Scientist: Let's go through this minibinder against a phage tail assembly protein, whose sequence here may be only one domain. I'll put both chains down first.

Target: MEKVTVKLSRSYQGHDGTFDSVTLREPTYKEIFIDGLGEPQQWQPAPDGSNVLITLPDVVDDYVRKLAVTPTADNLSTLGVRDALAVGRAVLSFFQELPARETPRTGSSSASDGTQVASS

Starting design: DERIRERREFRRLYRQAVLRAFYIKKKIKDEEERERLLEKLVEAYEKKIPRPYRFYFRLYLLAFIAQ

The two are predicted to dock like this:
Amino acid sequence: MEKVTVKLSRSYQGHDGTFDSVTLREPTYKEIFIDGLGEPQQWQPAPDGSNVLITLPDVVDDYVRKLAVTPTADNLSTLGVRDALAVGRAVLSFFQELPARETPRTGSSSASDGTQVASS
Amino acid sequence: DERIRERREFRRLYRQAVLRAFYIKKKIKDEEERERLLEKLVEAYEKKIPRPYRFYFRLYLLAFIAQ
Repeated sequence: MEKVTVKLSRSYQGHDGTFDSVTLREPTYKEIFIDGLGEPQQWQPAPDGSNVLITLPDVVDDYVRKLAVTPTADNLSTLGVRDALAVGRAVLSFFQELPARETPRTGSSSASDGTQVASS
Repeated sequence: DERIRERREFRRLYRQAVLRAFYIKKKIKDEEERERLLEKLVEAYEKKIPRPYRFYFRLYLLAFIAQ
């Protein structure tokens, strides 16, 4: 089972002593699909027809609570902003390189009939 | 149950805030005006966010804005 270790910007006090890194285990098929935690990021259509990738903080937190092995998640409440975001990025990293979703939505409400695309 | 309602409300507000921040970043070209509008957005939405999610709201919305 793969693990990701996040080096933190400083040391923190935990329940079992100080720590300066967080180790996350890989999520299981059961956790993602059967327990239904789902994907931590989703594409959100914007009114102008473009798409915004939205990170769902509540889902990221669900994964941190399940995946944090060393230290466990209840040690992480005092992480500073940079370190908290670094842990969140590590959660997201388990979902990088997944196959693209089958059907990106084309529900653009712009008047364009498919001529021009501001895709950059 | 109460957590489910708060989580649903948080997600609804967070999506709205991200979309509005996205619009401001894309549409407002003047850097000072853009920064001012984004700060007002964060403050306005944070007051609506259920208390257990307020830290996460601020953390992730500011990260999105900084992209």

Scientist: How does the starting design sit?

Colleague: In the model, its first and third helices lie against the target, and the second makes no listed contact. Along helix 1, the binder's Arg7 and Arg11 form salt bridges with the target's Asp58, and Arg7 also reaches Asp62. Phe10 and Tyr14 cover Pro57, while Val18, Leu19 and Phe22 run along strand residues such as Ile54, Ala46 and Val52. Lys26 pairs with Asp48. From helix 3, Tyr56 meets Asp61, Leu59 and Ala63 meet Leu85, Tyr60 spans Thr55, Pro57 and Leu85, and Phe64 touches Val52. The structures are computed, and so is every verdict on whether a mutation strengthens, weakens or preserves binding; nothing here is a measurement.

Scientist: So the starting design is the baseline. The first mutant is F10D/Y60R/A63Q. What do those residues do beforehand?

Colleague: Phe10 packs against the target's Pro57 and Asp58, Tyr60 against Thr55, Pro57 and Leu85, and Ala63 against Leu85. The mutant is predicted to bind far worse, so the baseline stays. The model finds no reliable placement for it, so there are no new contacts to read. One likely factor is charge: Asp10 would sit where the old residue met the target's Asp58. The three mutations can't be separated.

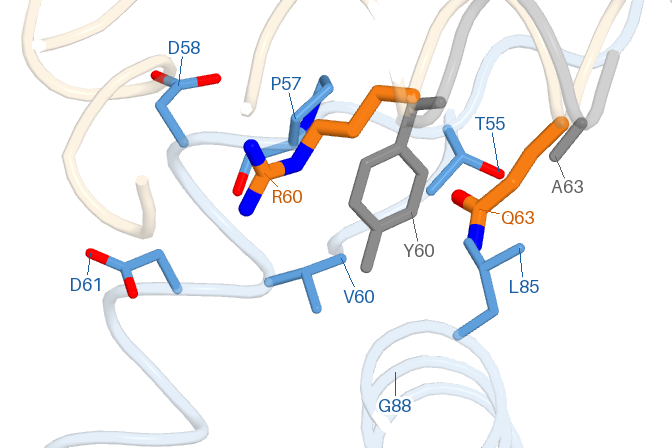
Close-up of Y60R and A63Q laid onto the earlier design's pose, with the old side chains gray, the new ones orange and the target's residues, including Thr55, Pro57 and Leu85, blue. In every panel, a dashed line is a polar contact in that particular model; the text goes by what most predictions agree on, which may be fewer bonds.

Scientist: Next is Y56R/A63M. Tyr56 hydrogen-bonds to the target's Asp61 and packs on it, and Ala63 again lies on Leu85. Does an arginine facing an aspartate help?

Colleague: Computed binding goes down, and the baseline is kept. Arg56 does form a salt bridge with Asp61 and also touches Pro57, while Met63 stays on Leu85. However, the new positive charge lies close to the target's Arg65, and that repulsion may offset the gain. With two mutations together, this remains a guess.

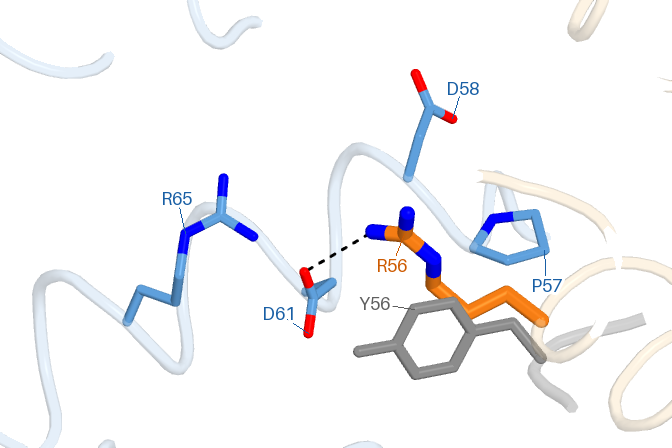
Close-up of Y56R near the target's Pro57, Asp58, Asp61 and Arg65.

Scientist: Then a single mutation, L19Q. What does Leu19 cover?

Colleague: It packs on the target's Gln44 and Ala46, in the middle of helix 1's contact with the strands. L19Q underperforms in silico, and the baseline doesn't move. Gln19 makes only faint contact with Gln44, Pro45 and Pro47. The probable reason is polarity: glutamine is a poorer partner than leucine for a nonpolar surface.

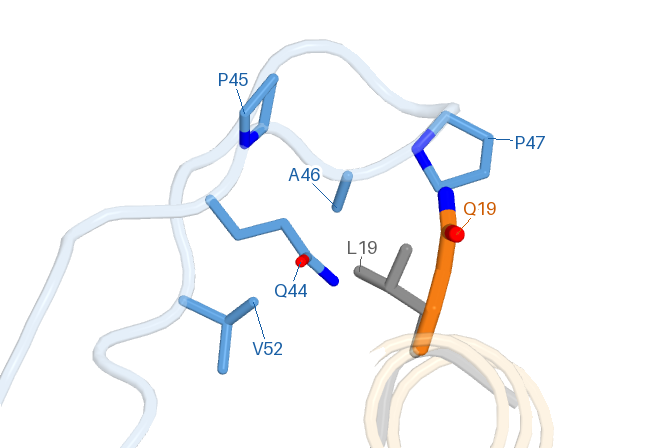
Close-up of L19Q with the target's Gln44, Pro45, Ala46, Pro47 and Val52.

Scientist: The next mutant is R11I/L19D. It changes that same leucine, plus Arg11, which packs on the target's Leu56 and has the salt bridge with Asp58.

Colleague: This pair is predicted to impair binding severely, so we keep the baseline. No trustworthy pose emerges, which leaves the new contacts unknown. The mutant removes a positive charge facing Asp58 and puts a negative one in a largely nonpolar spot. Either could hurt, and the result doesn't say which matters more.

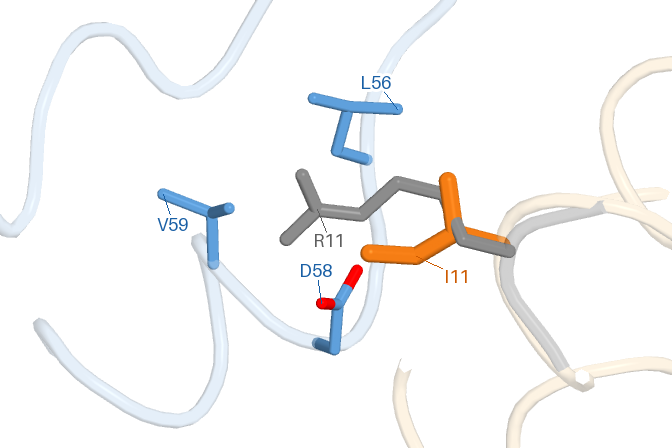
Close-up of R11I laid onto the earlier design's pose, near the target's Leu56, Asp58 and Val59.

Scientist: Now R15I/F22H/K40E. Arg15 hydrogen-bonds to the target's Gln42 and Gln44, Phe22 packs on Ala46 and Val52, and Lys40 touches nothing on the target. What happens?

Colleague: The triple mutant outperforms the baseline in silico and replaces it. Ile15 now packs on Gln44, His22 keeps Val52 but not Ala46, and Glu40 still has no steady target contact. Leu19, itself unchanged, trades Gln44 for Val52. A nonpolar residue at 15 may suit this surface, but the three mutations arrive together and none can claim the gain.

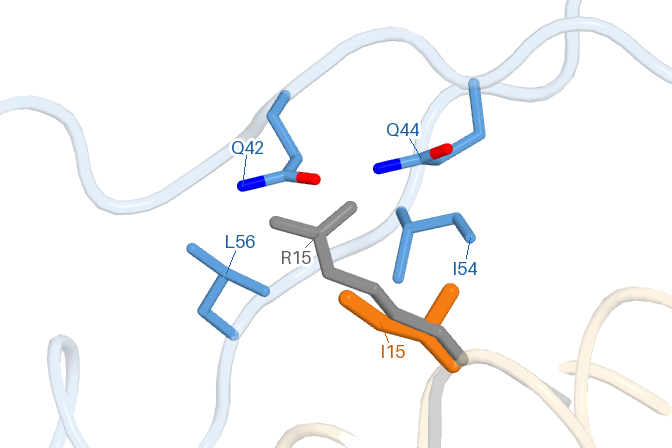
Close-up of R15I with the target's Gln42, Gln44, Ile54 and Leu56.

Scientist: From that new baseline, F64I. Phe64 sits on helix 3 and packs on the target's Val52.

Colleague: F64I is predicted to bind worse, and the baseline holds. Ile64 has no lasting contact with the target. The smaller, non-aromatic side chain perhaps fails to cover Val52 as phenylalanine does.

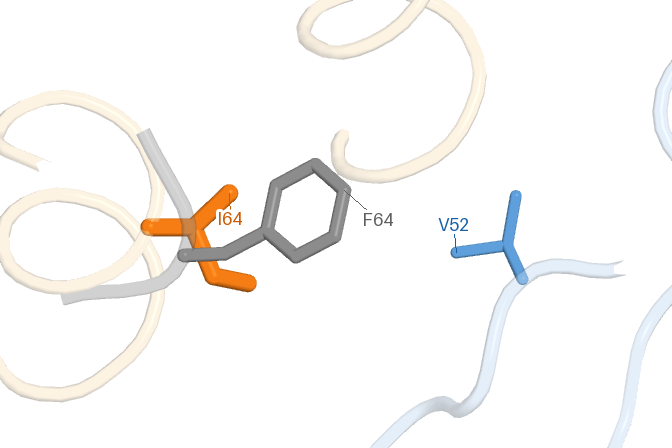
Close-up of F64I beside the target's Val52.

Scientist: Back to Arg11, this time alone: R11M. Methionine is long and flexible, so could it stand in for arginine against Leu56 and Asp58?

Colleague: Computed binding goes down sharply, and the baseline remains. Met11 still packs on Asp58, but the salt bridge is gone, as is the contact with Leu56. Leu59 picks up the target's Ala84, which evidently doesn't compensate. The likely cause is the lost positive charge opposite an aspartate.

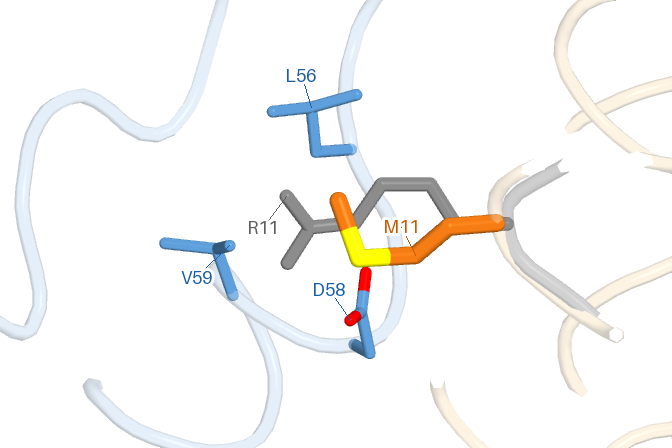
Close-up of R11M near the target's Leu56, Asp58 and Val59.

Scientist: What about L59Y? Leu59 packs on the target's Val81 and Leu85.

Colleague: The mutant underperforms in silico, so the baseline is unchanged. Yet Tyr59 keeps both contacts, and the neighboring Tyr60 even gains Leu85. The contacts don't explain the drop, though tyrosine's extra size and polarity may suit the spot less well.

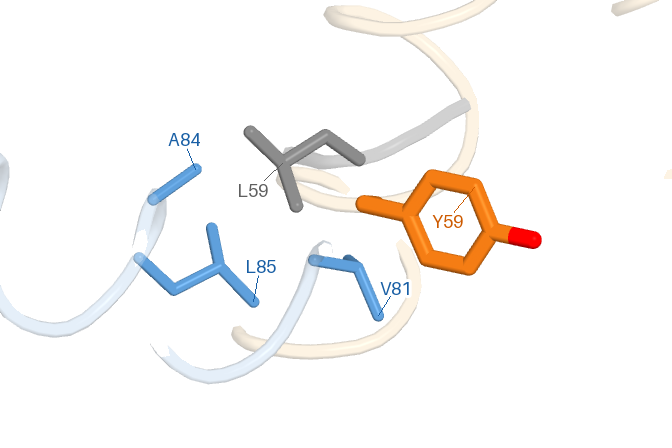
Close-up of L59Y with the target's Val81, Ala84 and Leu85.

Scientist: Then R7Y. Arg7 packs on the target's Asp58 and has salt bridges with both Asp58 and Asp62.

Colleague: R7Y is predicted to bind far worse, and we stay with the baseline. Tyr7 packs on Asp58 and hydrogen-bonds to it, but Asp62 loses its partner. A neutral tyrosine can't form the salt bridges arginine does, which probably matters beside two acidic residues.

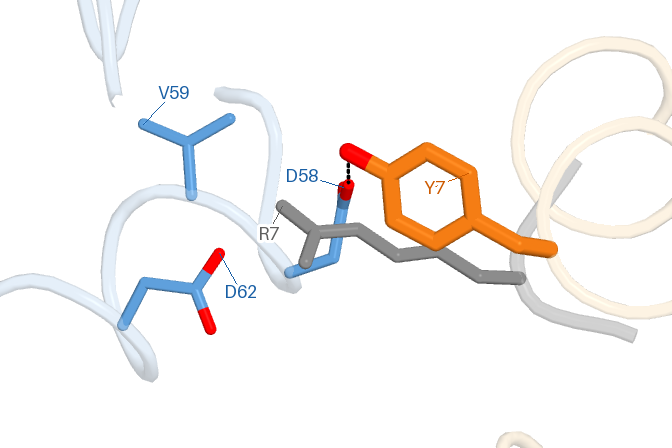
Close-up of R7Y with the target's Asp58, Val59 and Asp62.

Scientist: Next, F10Q/Y14K/Y56F. Phe10 lies on Pro57 and Asp58, Tyr14 on Ile54 and Pro57, and Tyr56 on Asp61 with its hydrogen bond.

Colleague: A large predicted loss, and the baseline carries on. The model can't place this mutant with confidence. Two of the mutations swap aromatic side chains near Pro57 for polar or charged ones, a plausible weakness. What Y56F contributes can't be told from this mutant.

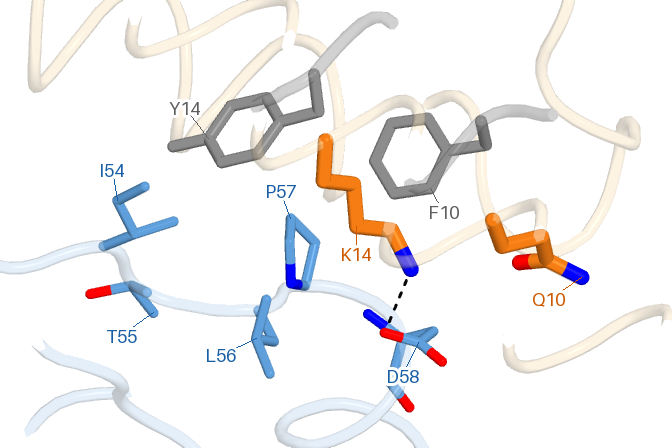
Close-up of Y14K and F10Q around the target's Ile54, Thr55, Leu56, Pro57 and Asp58.

Scientist: Now the far end of helix 1: Y23M/K26R. Tyr23 has no steady contact, and Lys26 forms a salt bridge with the target's Asp48.

Colleague: The double mutant is predicted to improve binding and becomes the new baseline. Met23 now packs on Pro47 and Asp48, and Arg26 keeps the salt bridge. The added contact from Met23 is a reasonable explanation, though the pair was never split.

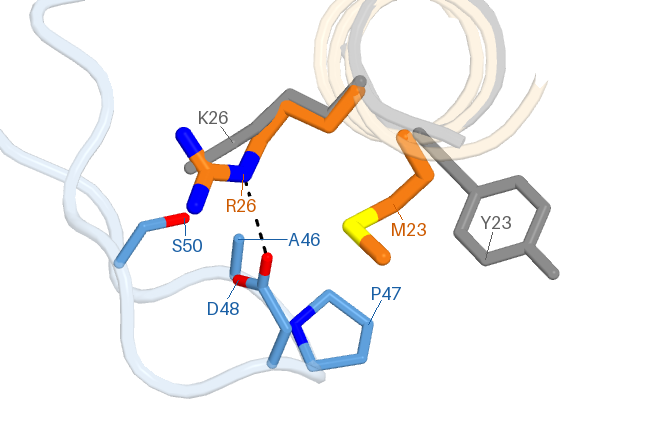
Close-up of K26R and Y23M with the target's Ala46, Pro47, Asp48 and Ser50.

Scientist: On that baseline, Y14F/L19R/Y60F. What do the three residues hold at this point?

Colleague: Tyr14 packs on Ile54 and Pro57, Leu19 on Ala46, Val52 and Ile54, and Tyr60 on Thr55, Pro57 and Val60. The mutant is predicted to bind worse, so it isn't carried forward. Both phenylalanines keep their contacts. Arg19 instead packs on Gln44 and hydrogen-bonds to the backbone of Pro45, while the binder's Lys27 gains a salt bridge with Asp48. Losing leucine's nonpolar contacts looks the likelier problem, but the lost tyrosine hydroxyls can't be excluded.

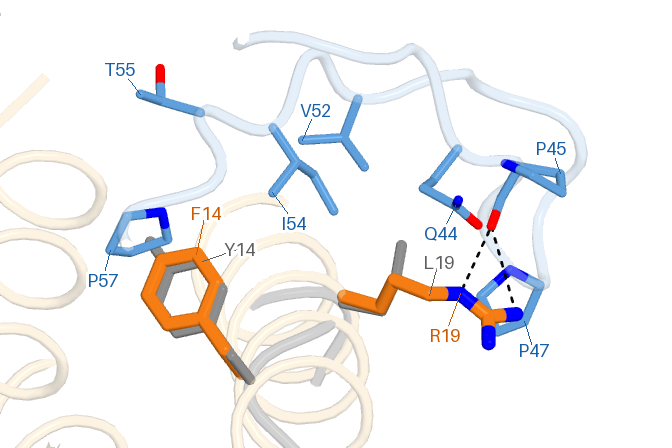
Close-up of L19R and Y14F with the target's Gln44, Pro45, Pro47, Val52, Ile54, Thr55 and Pro57.

Scientist: L59I/Y60K next. Leu59 is still on Val81 and Leu85, and Tyr60 on Thr55, Pro57 and Val60.

Colleague: Computed binding falls a long way, and the baseline stands. Ile59 keeps both its contacts, but Lys60 retains only Pro57. Elsewhere, Tyr56 swaps its hydrogen bond with Asp61 for contacts with Pro57, and Leu19 loses Ala46. Lysine, charged and not aromatic, is probably a poor substitute for tyrosine here, although L59I may share the blame.

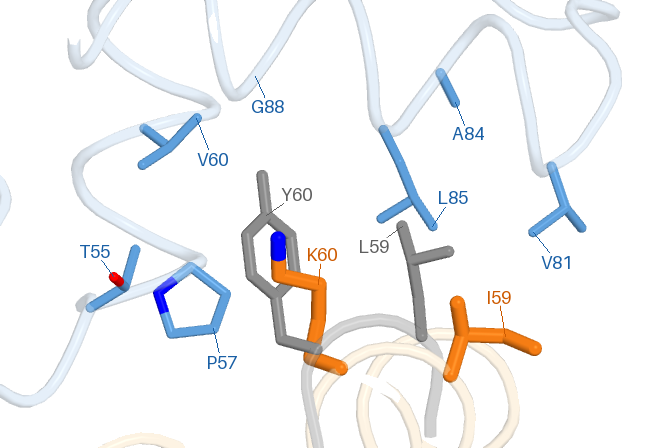
Close-up of Y60K and L59I with the target's Thr55, Pro57, Val60, Val81, Ala84, Leu85 and Gly88.

Scientist: And F10L/Y14R, which returns to the two aromatics by Pro57? Phe10 also touches Asp58, and Tyr14 also touches Ile54.

Colleague: It is predicted to impair binding heavily, leaving the baseline in place. Leu10 makes only slight contact with Asp58 and none with Pro57. Arg14 holds Pro57 but not Ile54, and Tyr56 loses its hydrogen bond to Asp61. The loss of aromatic surface is a likely reason, with the two mutations inseparable.

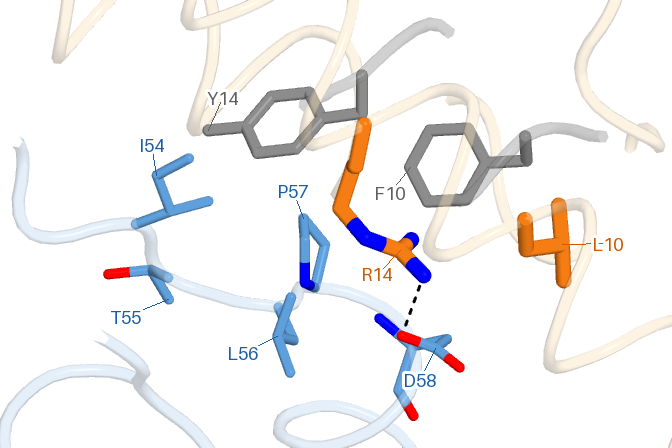
Close-up of Y14R and F10L with the target's Ile54, Thr55, Leu56, Pro57 and Asp58.

Scientist: Then Y56L by itself. It gives up a tyrosine that packs on Asp61 and hydrogen-bonds to it.

Colleague: Y56L outperforms the baseline in silico and takes its place. Leu56 still packs on Asp61 and adds the target's Pro57. The hydrogen bond therefore seems dispensable, and a nonpolar side chain against proline may be worth more.

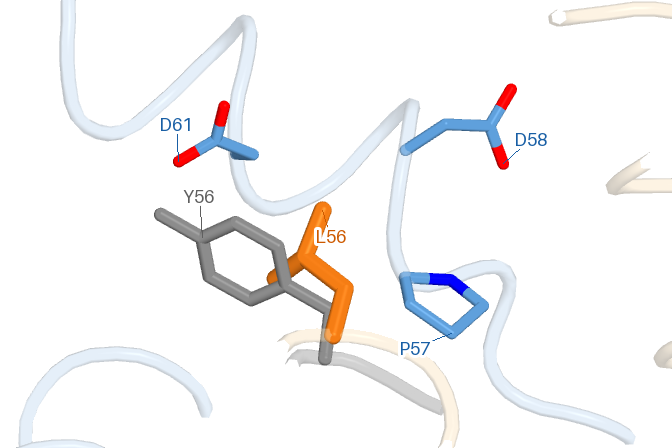
Close-up of Y56L with the target's Pro57, Asp58 and Asp61.

Scientist: With that as the baseline, H22V. His22 hydrogen-bonds to the target's Ser50 and packs on Val52.

Colleague: Computed binding is essentially level, so the baseline isn't replaced. Val22 stays on Val52. Leu19 gains Gln44, and Arg26 gains a hydrogen bond to Ser50, while Phe64 loses Val52. These gains and losses may roughly cancel.

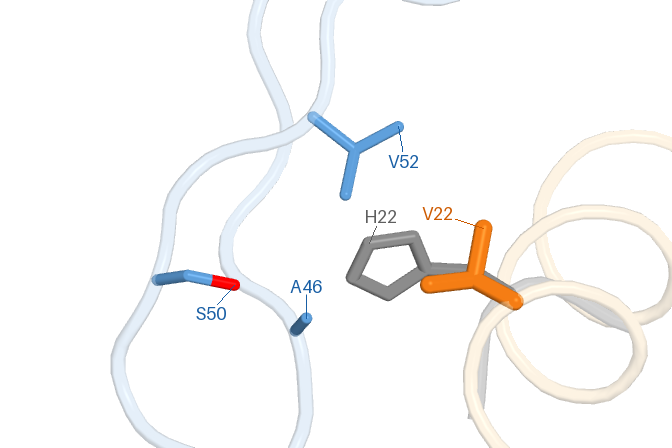
Close-up of H22V with the target's Ala46, Ser50 and Val52.

Scientist: Now V18R, in the middle of helix 1, where Val18 packs on the target's Ile54.

Colleague: Again there is no real change in predicted binding, and the baseline is retained. Arg18 still packs on Ile54, perhaps through the nonpolar part of its long side chain. Leu19 gains Gln44, but His22 loses Ser50, Tyr60 loses Leu85 and Phe64 loses Val52. Why those losses cost nothing overall isn't clear from the contacts.

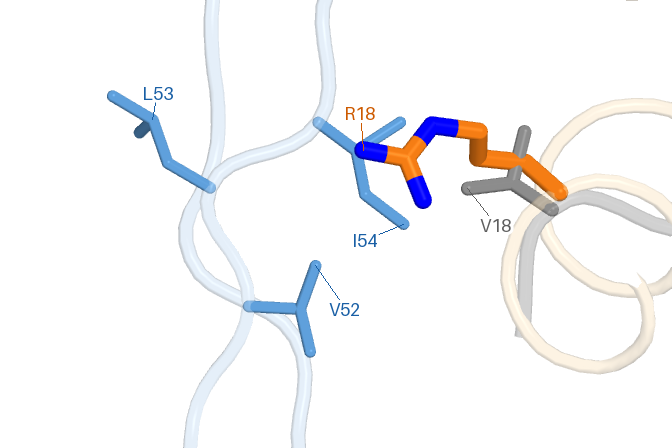
Close-up of V18R with the target's Val52, Leu53 and Ile54.

Scientist: And Y14I/I15L? Tyr14 packs on Ile54 and Pro57, and Ile15 on Gln44 and Leu56.

Colleague: This one is predicted to bind worse, and the baseline stays. Ile14 keeps Pro57 but drops Ile54, Leu15 moves to Ile54 and leaves Gln44 and Leu56, and Leu19 loses Ile54. Losing the aromatic ring at 14 may matter, but the change at 15 is tied up with it.

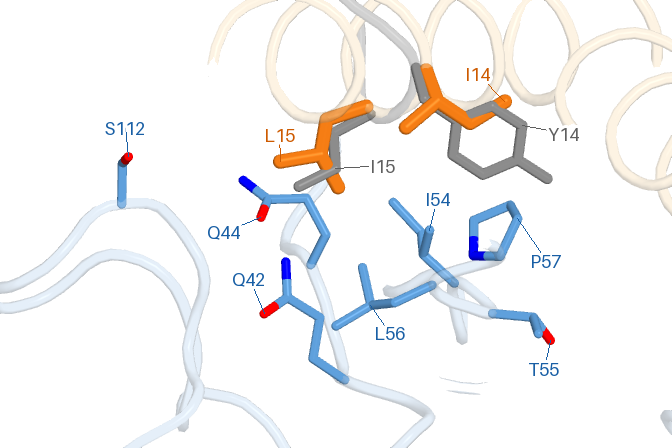
Close-up of I15L and Y14I with the target's Gln42, Gln44, Ile54, Thr55, Leu56, Pro57 and Ser112.

Scientist: Where does that leave the best design?

Colleague: It is the Y56L baseline, which carries R15I/F22H/Y23M/K26R/K40E/Y56L relative to the start and is predicted to bind far better than it.

Best design: DERIRERREFRRLYIQAVLRAHMIKRKIKDEEERERLLEELVEAYEKKIPRPYRFLFRLYLLAFIAQ

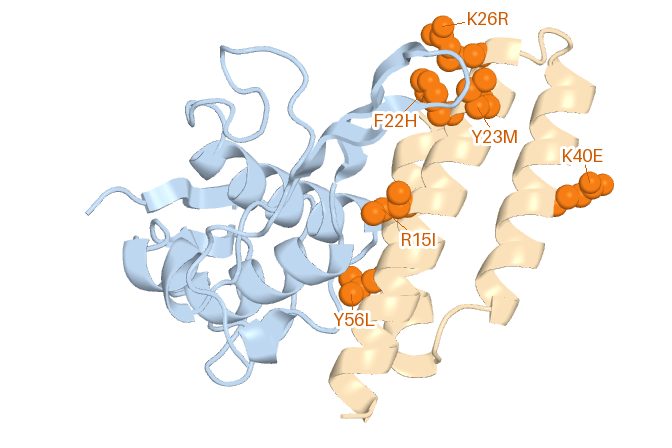
The whole final complex, with the target pale blue, the binder pale orange and the side chains that differ from the start shown as orange spheres.

Scientist: What does this target want from a binder, then?

Colleague: The predictions favor positive charge facing the acidic patch. Arginines at binder positions 7 and 11 answer the target's Asp58 and Asp62, and the single mutations R7Y and R11M both cost a great deal. A positive residue at 26 pairs with Asp48, and arginine is in the best design, though its advantage over lysine was never isolated.

Around Pro57, they favor aromatics at 10, 14 and 60. Every replacement there came in a losing combination, so the support is consistent but indirect. At 56, leucine beats tyrosine on its own, so a nonpolar side chain looks better than one chosen to bond with Asp61.

Along the strands, position 19 wants leucine: glutamine alone is worse, and the charged versions lose in company. Phenylalanine at 64 is preferred to isoleucine, yet its contact with Val52 can vanish in other mutants without a penalty. On the helix with Val81 and Leu85, leucine at 59 is preferred to tyrosine. Isoleucine at 15 and methionine at 23 belong to improved combinations, so they are sensible choices rather than proven ones. Positions 18 and 22 look tolerant, at least to the single swaps tried.

What to avoid is removing the arginines at 7 and 11, putting polar or charged groups at 19, or trading away the aromatics near Pro57. A new contact alone is not a reason to expect better binding: Arg56 gained a salt bridge in a mutant that was still predicted to be worse.